Client: The target is a bacterial DUF2283 domain-containing protein: MKLMYDKDEDILTIELSPEAPIDHAEQSGSVIVHLSPKGEPVLLEILDASEFLSSVREVVLRGEKGLAVA

The starting nanobody, numbered sequentially, is: QVQLQESGGGLVQPGGSLRLSCAASGFPLSLFNMNWVRQAPGEGREWVSSIGKRKGKTYYADSVKGRFTIARDNVKNTLYLLMDSLKSDDTAVYYCARSARRNIGDLDDLDSWGQGTQVTVSS

Here is the predicted structure of the unmutated complex.
Amino acid sequence: MKLMYDKDEDILTIELSPEAPIDHAEQSGSVIVHLSPKGEPVLLEILDASEFLSSVREVVLRGEKGLAVA
Amino acid sequence: QVQLQESGGGLVQPGGSLRLSCAASGFPLSLFNMNWVRQAPGEGREWVSSIGKRKGKTYYADSVKGRFTIARDNVKNTLYLLMDSLKSDDTAVYYCARSARRNIGDLDDLDSWGQGTQVTVSS
């Protein structure tokens, strides 16, 4: 699993299956999932990733209950 | 079925302008990065321009910067390349291509290609 951050687009990319072909994509909220022809997840993109990562860091540093982010 | 169909090529004089279109079907443009690539006669493929899916950041090869403009219309699911100040060196077949990954200028990341449209710049 490989993580990449695109500063220009503010997208965090997660490579789930780097050798699999990408056929189509679906979006749910701030997440895009790129899928193989068989419907298996290949690549995950988190949009507005700077806000997401800030929230994750705070939760990890606290080690407690989640933080709601708008 | 993913399909990309370029149009708008033709013969134009140096200094002229053209607008290329690329109609996409089978996927929404809003979920992918989009690219223009060209191939001059007897040469390899040359990356021309890219546009990002989210913020619409645009990128251009040095050879076309300031003369070409990439744009997308997510409602019409169509990619554009506006070419101004055309030169004879711009003569090529122009392809649109889709990518999910964001390695700007890396043709290996392009997963679907159109058939190409010929642009000829001749005095």
């Amino acid at each position: 699993m490989k993580l990449m951050y695109d500063k220009d687009e503010d997208i965090l990319t997660i490579e789930l299956s780097p050798e699999a072909p990408i056929d189509h994509a679906e979006q749910s909220g701030s997440v895009i999932v790129h899928l193989s022809p068989k419907g298996e997840p290949v690549l995950l993109e988190i949009l507005d990733a700077s806000e997401f990562l800030s929230s994750v860091r705070e939760v990890v540093l606290r080690g407690e209950k989640g933080l709601a982010v708008a | 079925q993913v399909q990309l169909q370029e149009s708008g090529g033709g013969l134009v004089q140096p200094g002229g302008s053209l607008r290329l279109s690329c109609a996409a079907s089978g996927f929404p443009l809003s979920l992918f990065n989009m690219n223009w690539v060209r191939q001059a006669p007897g040469e390899g493929r040359e990356w021309v321009s890219s546009i990002g899916k989210r913020k619409g950041k645009t990128y251009y090869a040095d050879s076309v910067k300031g003369r070409f403009t990439i744009a997308r219309d997510n409602v019409k699911n169509t990619l554009y390349l506006l070419m101004d100040s055309l030169k004879s060196d711009d003569t090529a077949v122009y392809y649109c291509a889709r990518s999910a990954r964001r390695n700007i200028g890396d043709l290996d990341d392009l997963d679907s290609w159109g058939q190409g449209t010929q642009v000829t710049v001749s005095s």

Consultant: Every structure and binding outcome here is computed rather than measured.

Client: How does the nanobody mutant F32->G, R54->L, K55->N compare with the starting sequence?

Consultant: F32 rests on target H24, A25 and H34. R54 touches target I11 and L47 and pairs with D48, and the R54 and K55 backbones hydrogen-bond to target E9. Predicted binding falls far short. No reliable pose emerges, but losing a ring and two positive charges plausibly hurts on this acidic surface.

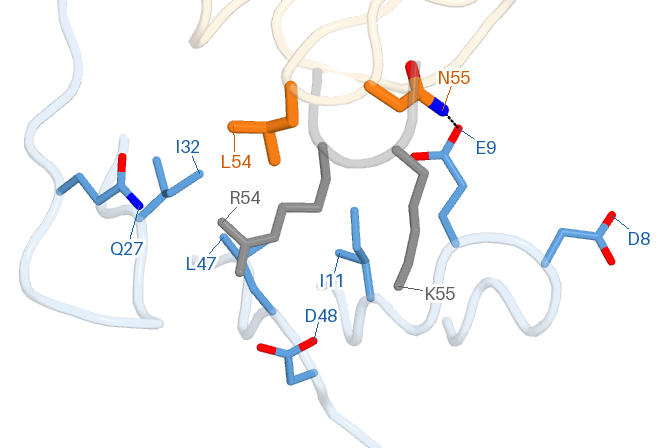
R54->L and K55->N near target E9 and D48, with old side chains gray, new ones orange and target residues blue. These views use one predicted model apiece and draw its polar contacts as dashes; the text goes by what most predictions agree on, which may be fewer bonds.

Client: Is L31->V, R54->K, R101->F better, worse or tied?

Consultant: L31 lies against target A25, E26, Q27 and I32, while R54 and R101 form salt bridges with target D48 and E15. The prediction is far worse. Without a credible pose, the cause is unclear.

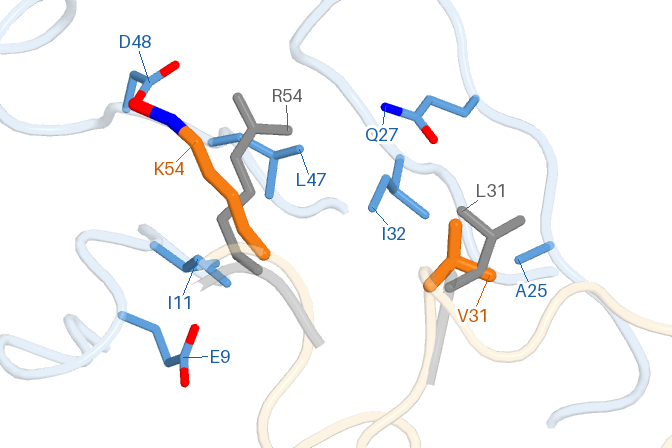
L31->V and R54->K near target A25, I32 and D48.

Client: Were the binder to carry L31->I, K55->N and A100->H, how would it fare?

Consultant: The original residues meet the target's I32 patch, E9 and H34, respectively. Likely worse, with uncertain placement. Altered branching or added bulk may fit poorly.

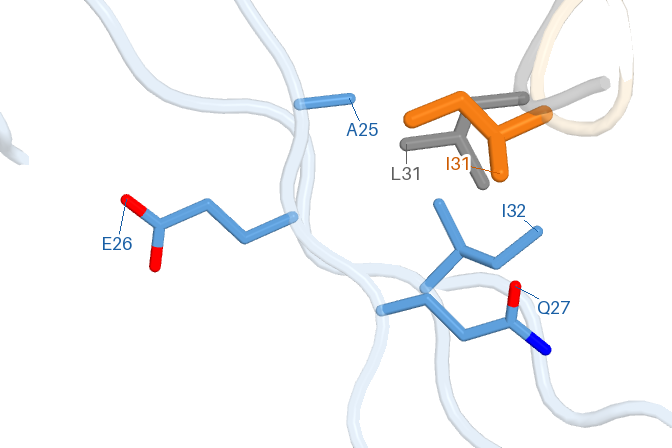
L31->I beside target A25, E26, Q27 and I32.

Client: How does K55->H, Y59->H, A100->Y compare?

Consultant: K55 and Y59 hydrogen-bond to target E9 and D8, and A100 touches target H34. Modelled binding falls short. The pose is unresolved, though a ring may again crowd alanine's space.

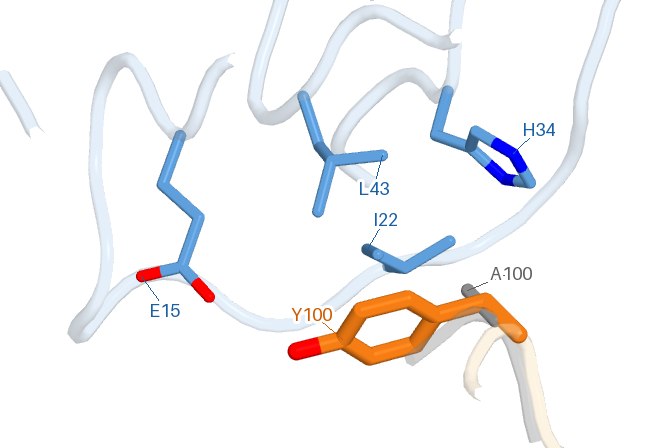
A100->Y near target I22, H34 and L43.

Client: How would you tag K53->A, R101->F, R102->Y?

Consultant: These residues form salt bridges with target E45, E15 and D6, respectively. Far worse, by prediction, with no dependable pose. Removing three positive charges together probably weakens attraction to the target.

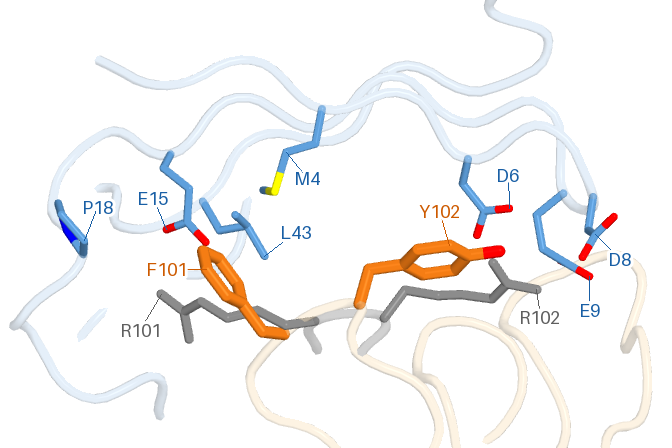
R102->Y and R101->F laid onto the earlier pose, near target D6 and E15.

Client: What would happen with L31->N, K57->N and R102->H?

Consultant: L31 covers the target's I32 patch, K57 touches its D8 and E9, and R102 pairs with its D6. Binding is likely far worse. No clear pose results, but polar asparagine may replace leucine's packing poorly.

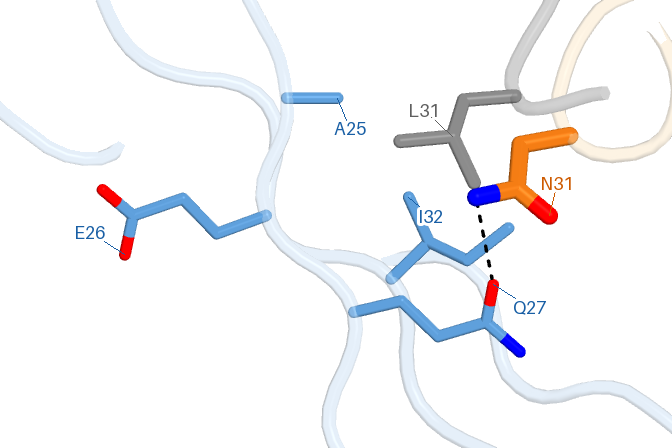
L31->N beside target A25, Q27 and I32.

Client: How does F32->Y, Y59->W measure up?

Consultant: F32 sits against target H24, A25 and H34, and Y59 hydrogen-bonds to target D8. The mutant is predicted to fall short, with no settled pose. Staying aromatic is apparently insufficient at one or both positions.

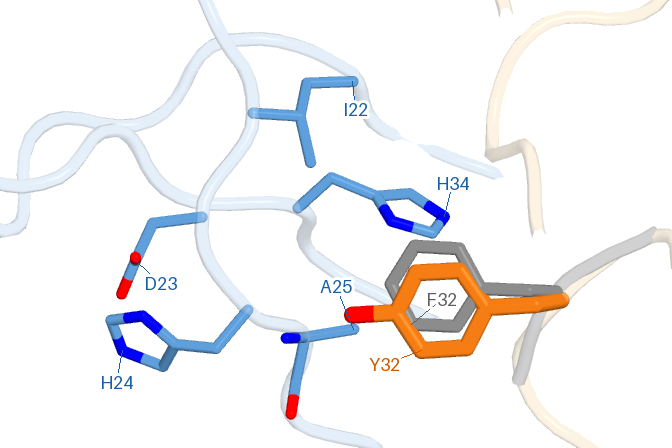
F32->Y beside target H24, A25 and H34.

Client: Better, worse or tied for G56->Y, R101->Y?

Consultant: G56's backbone bonds to target E9, and R101 pairs with target E15. Better, by prediction, so this becomes the parent sequence. Y56 keeps the backbone bond, Y101 trades the salt bridge for packing against target I22 and L43, and K53 gains contact with target I32. The ring at 101 may suit that hydrophobic patch, though neither substitution is isolated.

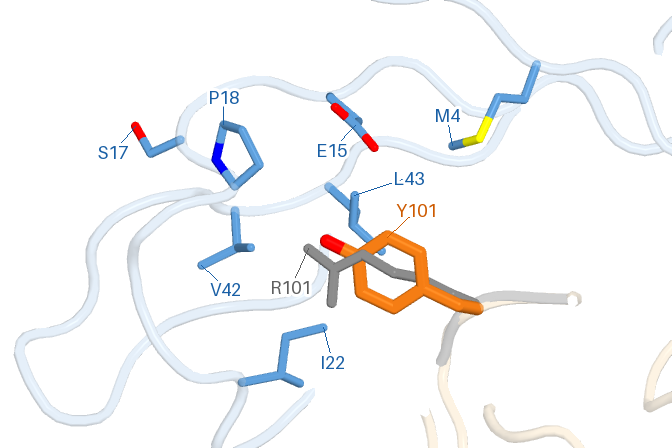
R101->Y near target E15, I22 and L43.

Client: How would that parent sequence fare with N33->T, K57->T and I104->V?

Consultant: Only K57 steadily touches the target, at D8 and E9. Likely worse. T57 adds hydrogen bonds to both, while T33 and V104 make no lasting contact, so the contacts don't explain the decline.

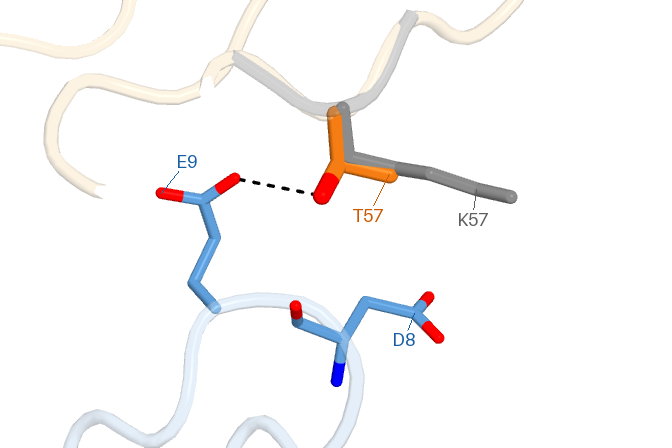
K57->T beside target D8 and E9.

Client: How does G52->K, R54->H compare with the parent sequence?

Consultant: G52 grazes target E9, and R54 pairs with target D48. Predicted affinity falls short. K52 forms a salt bridge with target D6, and H54 keeps arginine's packing while hydrogen-bonding to target D48. However, binder Y56 and K57 lose their backbone bonds to target E9, which may outweigh the gains.

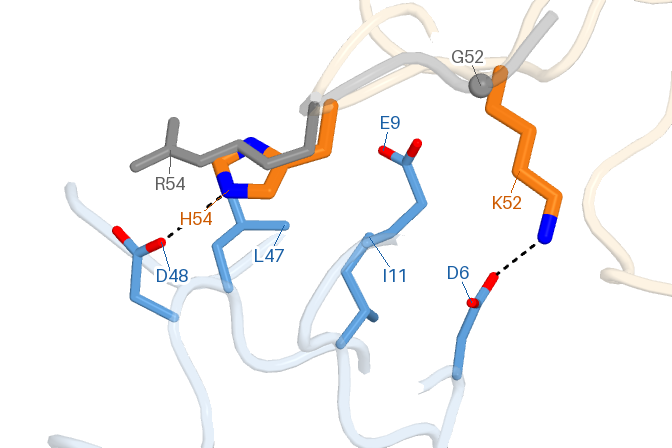
R54->H and G52->K near target D6, E9 and D48.

Client: What is your verdict on F32->G, K53->R?

Consultant: F32 leans on target H24, A25 and H34, and K53 meets target E9, I32 and E45. Far worse in the model, without a trustworthy pose. Losing the ring may leave a gap, or arginine may fit badly.

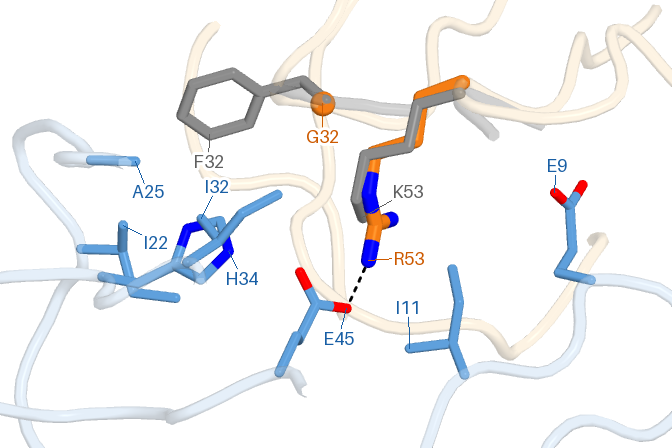
K53->R and F32->G near target I32, H34 and E45.

Client: Suppose the binder carries G52->V, Y56->N and K57->S?

Consultant: G52 brushes target E9, Y56 and K57 bond to it through their backbones, and K57 also touches target D8. Likely far worse. Placement is uncertain, though branched valine might distort this loop, CDR2.

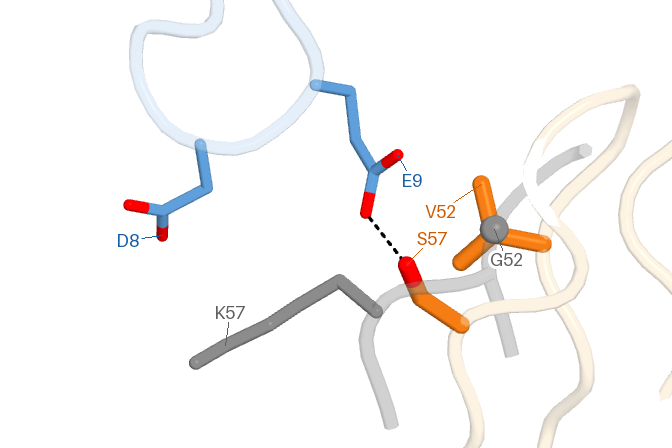
K57->S and G52->V beside target D8 and E9.

Client: Where does F32->M, G52->R, Y59->N stand?

Consultant: F32 contacts the target's H24 and H34, G52 skims its E9, and Y59 bonds to its D8. The mutant is expected to fall far short, and lacks a convincing pose. Losing two interface rings may contribute.

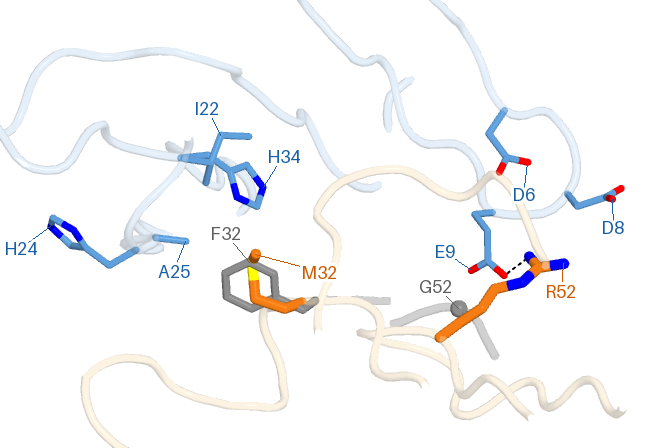
F32->M and G52->R near target D6, E9, H24 and H34.

Client: Which tag fits Y56->P, Y101->W, R102->G?

Consultant: Y56 bonds to target E9, Y101 covers target I22 and L43, and R102 pairs with target D6. Far worse, as computed, with no reliable pose. Proline lacks an amide hydrogen and could disrupt the backbone bonding, though the other substitutions may matter too.

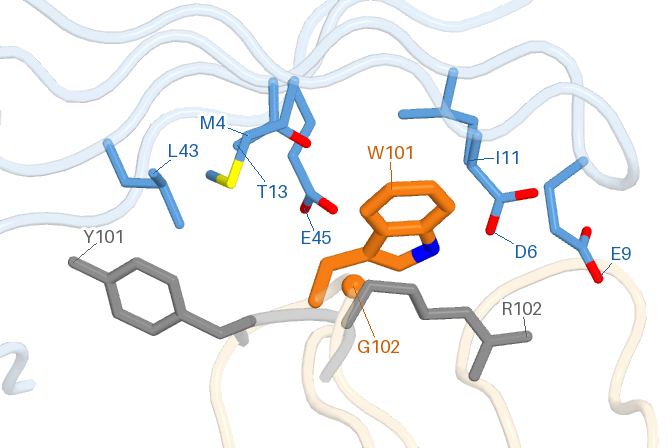
Y101->W and R102->G near target D6 and L43.

Client: How would K55->N with K57->R fare?

Consultant: Both lysines bond to target E9 through their backbones, and K57 touches target D8. Likely far worse. Both new residues bond to the backbone of target D8, and R57 adds a salt bridge there, but Y56 loses its bond to target E9. That loss, or the missing charge at 55, may be responsible.

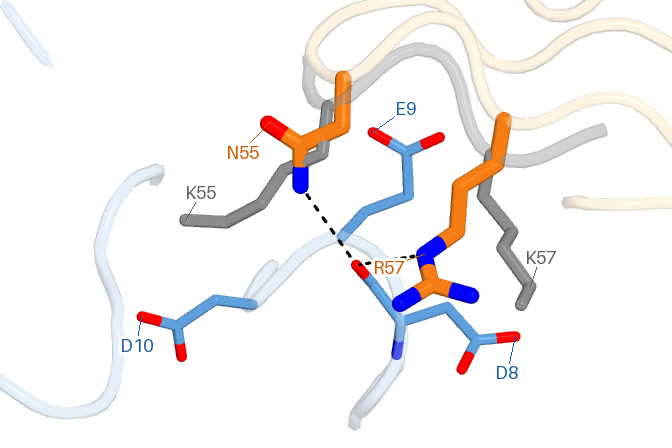
K57->R and K55->N beside target D8, E9 and D10.

Client: How does L29->I, R54->H, R102->T compare?

Consultant: L29 has no stable target contact, while R54 and R102 pair with target D48 and D6. This mutant is predicted to outperform the parent sequence and replaces it. I29 still makes no steady contact, H54 packs against and hydrogen-bonds to target D48, and T102 touches target D6. K55 gains a salt bridge to target D48, perhaps compensating for arginine's departure. Unlike the earlier H54 mutant, this one keeps its backbone bonds to target E9.

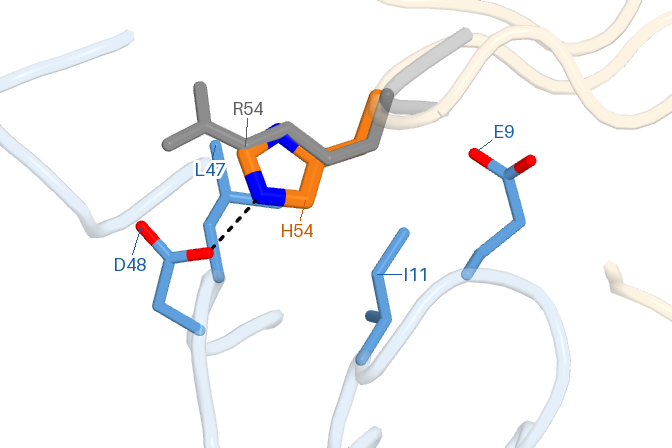
R54->H among target E9, I11, L47 and D48.

Client: Is G52->K, K55->R, K57->S better, worse or tied?

Consultant: G52 scarcely reaches target E9, K55 contacts target E9 and D48, and K57 meets target D8 and E9. Better, by prediction, and carried forward. K52 pairs with target D6, R55 bridges target D10 and D48, and S57 hydrogen-bonds to target E9 and the D8 backbone. Binder K53 loses its contacts with target E9 and I11 but regains I32.

The added salt bridges plausibly help. K52 and S57 each appear in losing mutants too, so context seems important: K52 may be more useful once R102 no longer claims target D6.

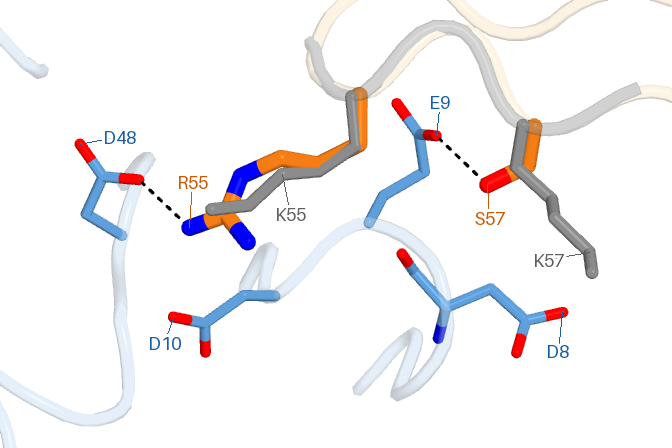
K55->R and K57->S near target D8, E9, D10 and D48.

Client: Which design is best overall?

Consultant: That last mutant, with a confidently modelled interface and far better predicted binding than the start: QVQLQESGGGLVQPGGSLRLSCAASGFPISLFNMNWVRQAPGEGREWVSSIKKHRYSTYYADSVKGRFTIARDNVKNTLYLLMDSLKSDDTAVYYCARSAYTNIGDLDDLDSWGQGTQVTVSS

It carries L29->I, G52->K, R54->H, K55->R, G56->Y, K57->S, R101->Y and R102->T.

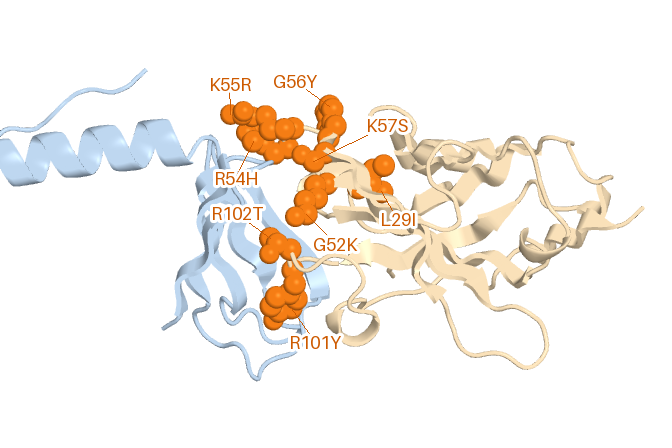
The final complex, with the target pale blue, the binder pale orange and changed side chains as orange spheres.

Client: What does this target want from a binder?

Consultant: The predictions favor a CDR2 whose backbone at 54 through 57 grips target E9. Around it, they favor positive side chains facing target acids: K52 to D6, K53 to E45, and R55 to D10 and D48. Binder H54, S57 and Y59 supply hydrogen bonds, as does R98 to the backbone of target D23.

Elsewhere they favor fitted packing: leucine at 31 against target I32, phenylalanine at 32 against target H24 and H34, a small residue at 100, and tyrosine at 101 against target I22 and L43. Positive charge appears dispensable at 54, 101 and 102 in the right setting.

They disfavor mutants that replace binder L31, F32, K53 or Y59, enlarge A100, remove the charge at 55, or cost Y56 its backbone bond. Since substitutions always come in groups here, each preference remains an inference.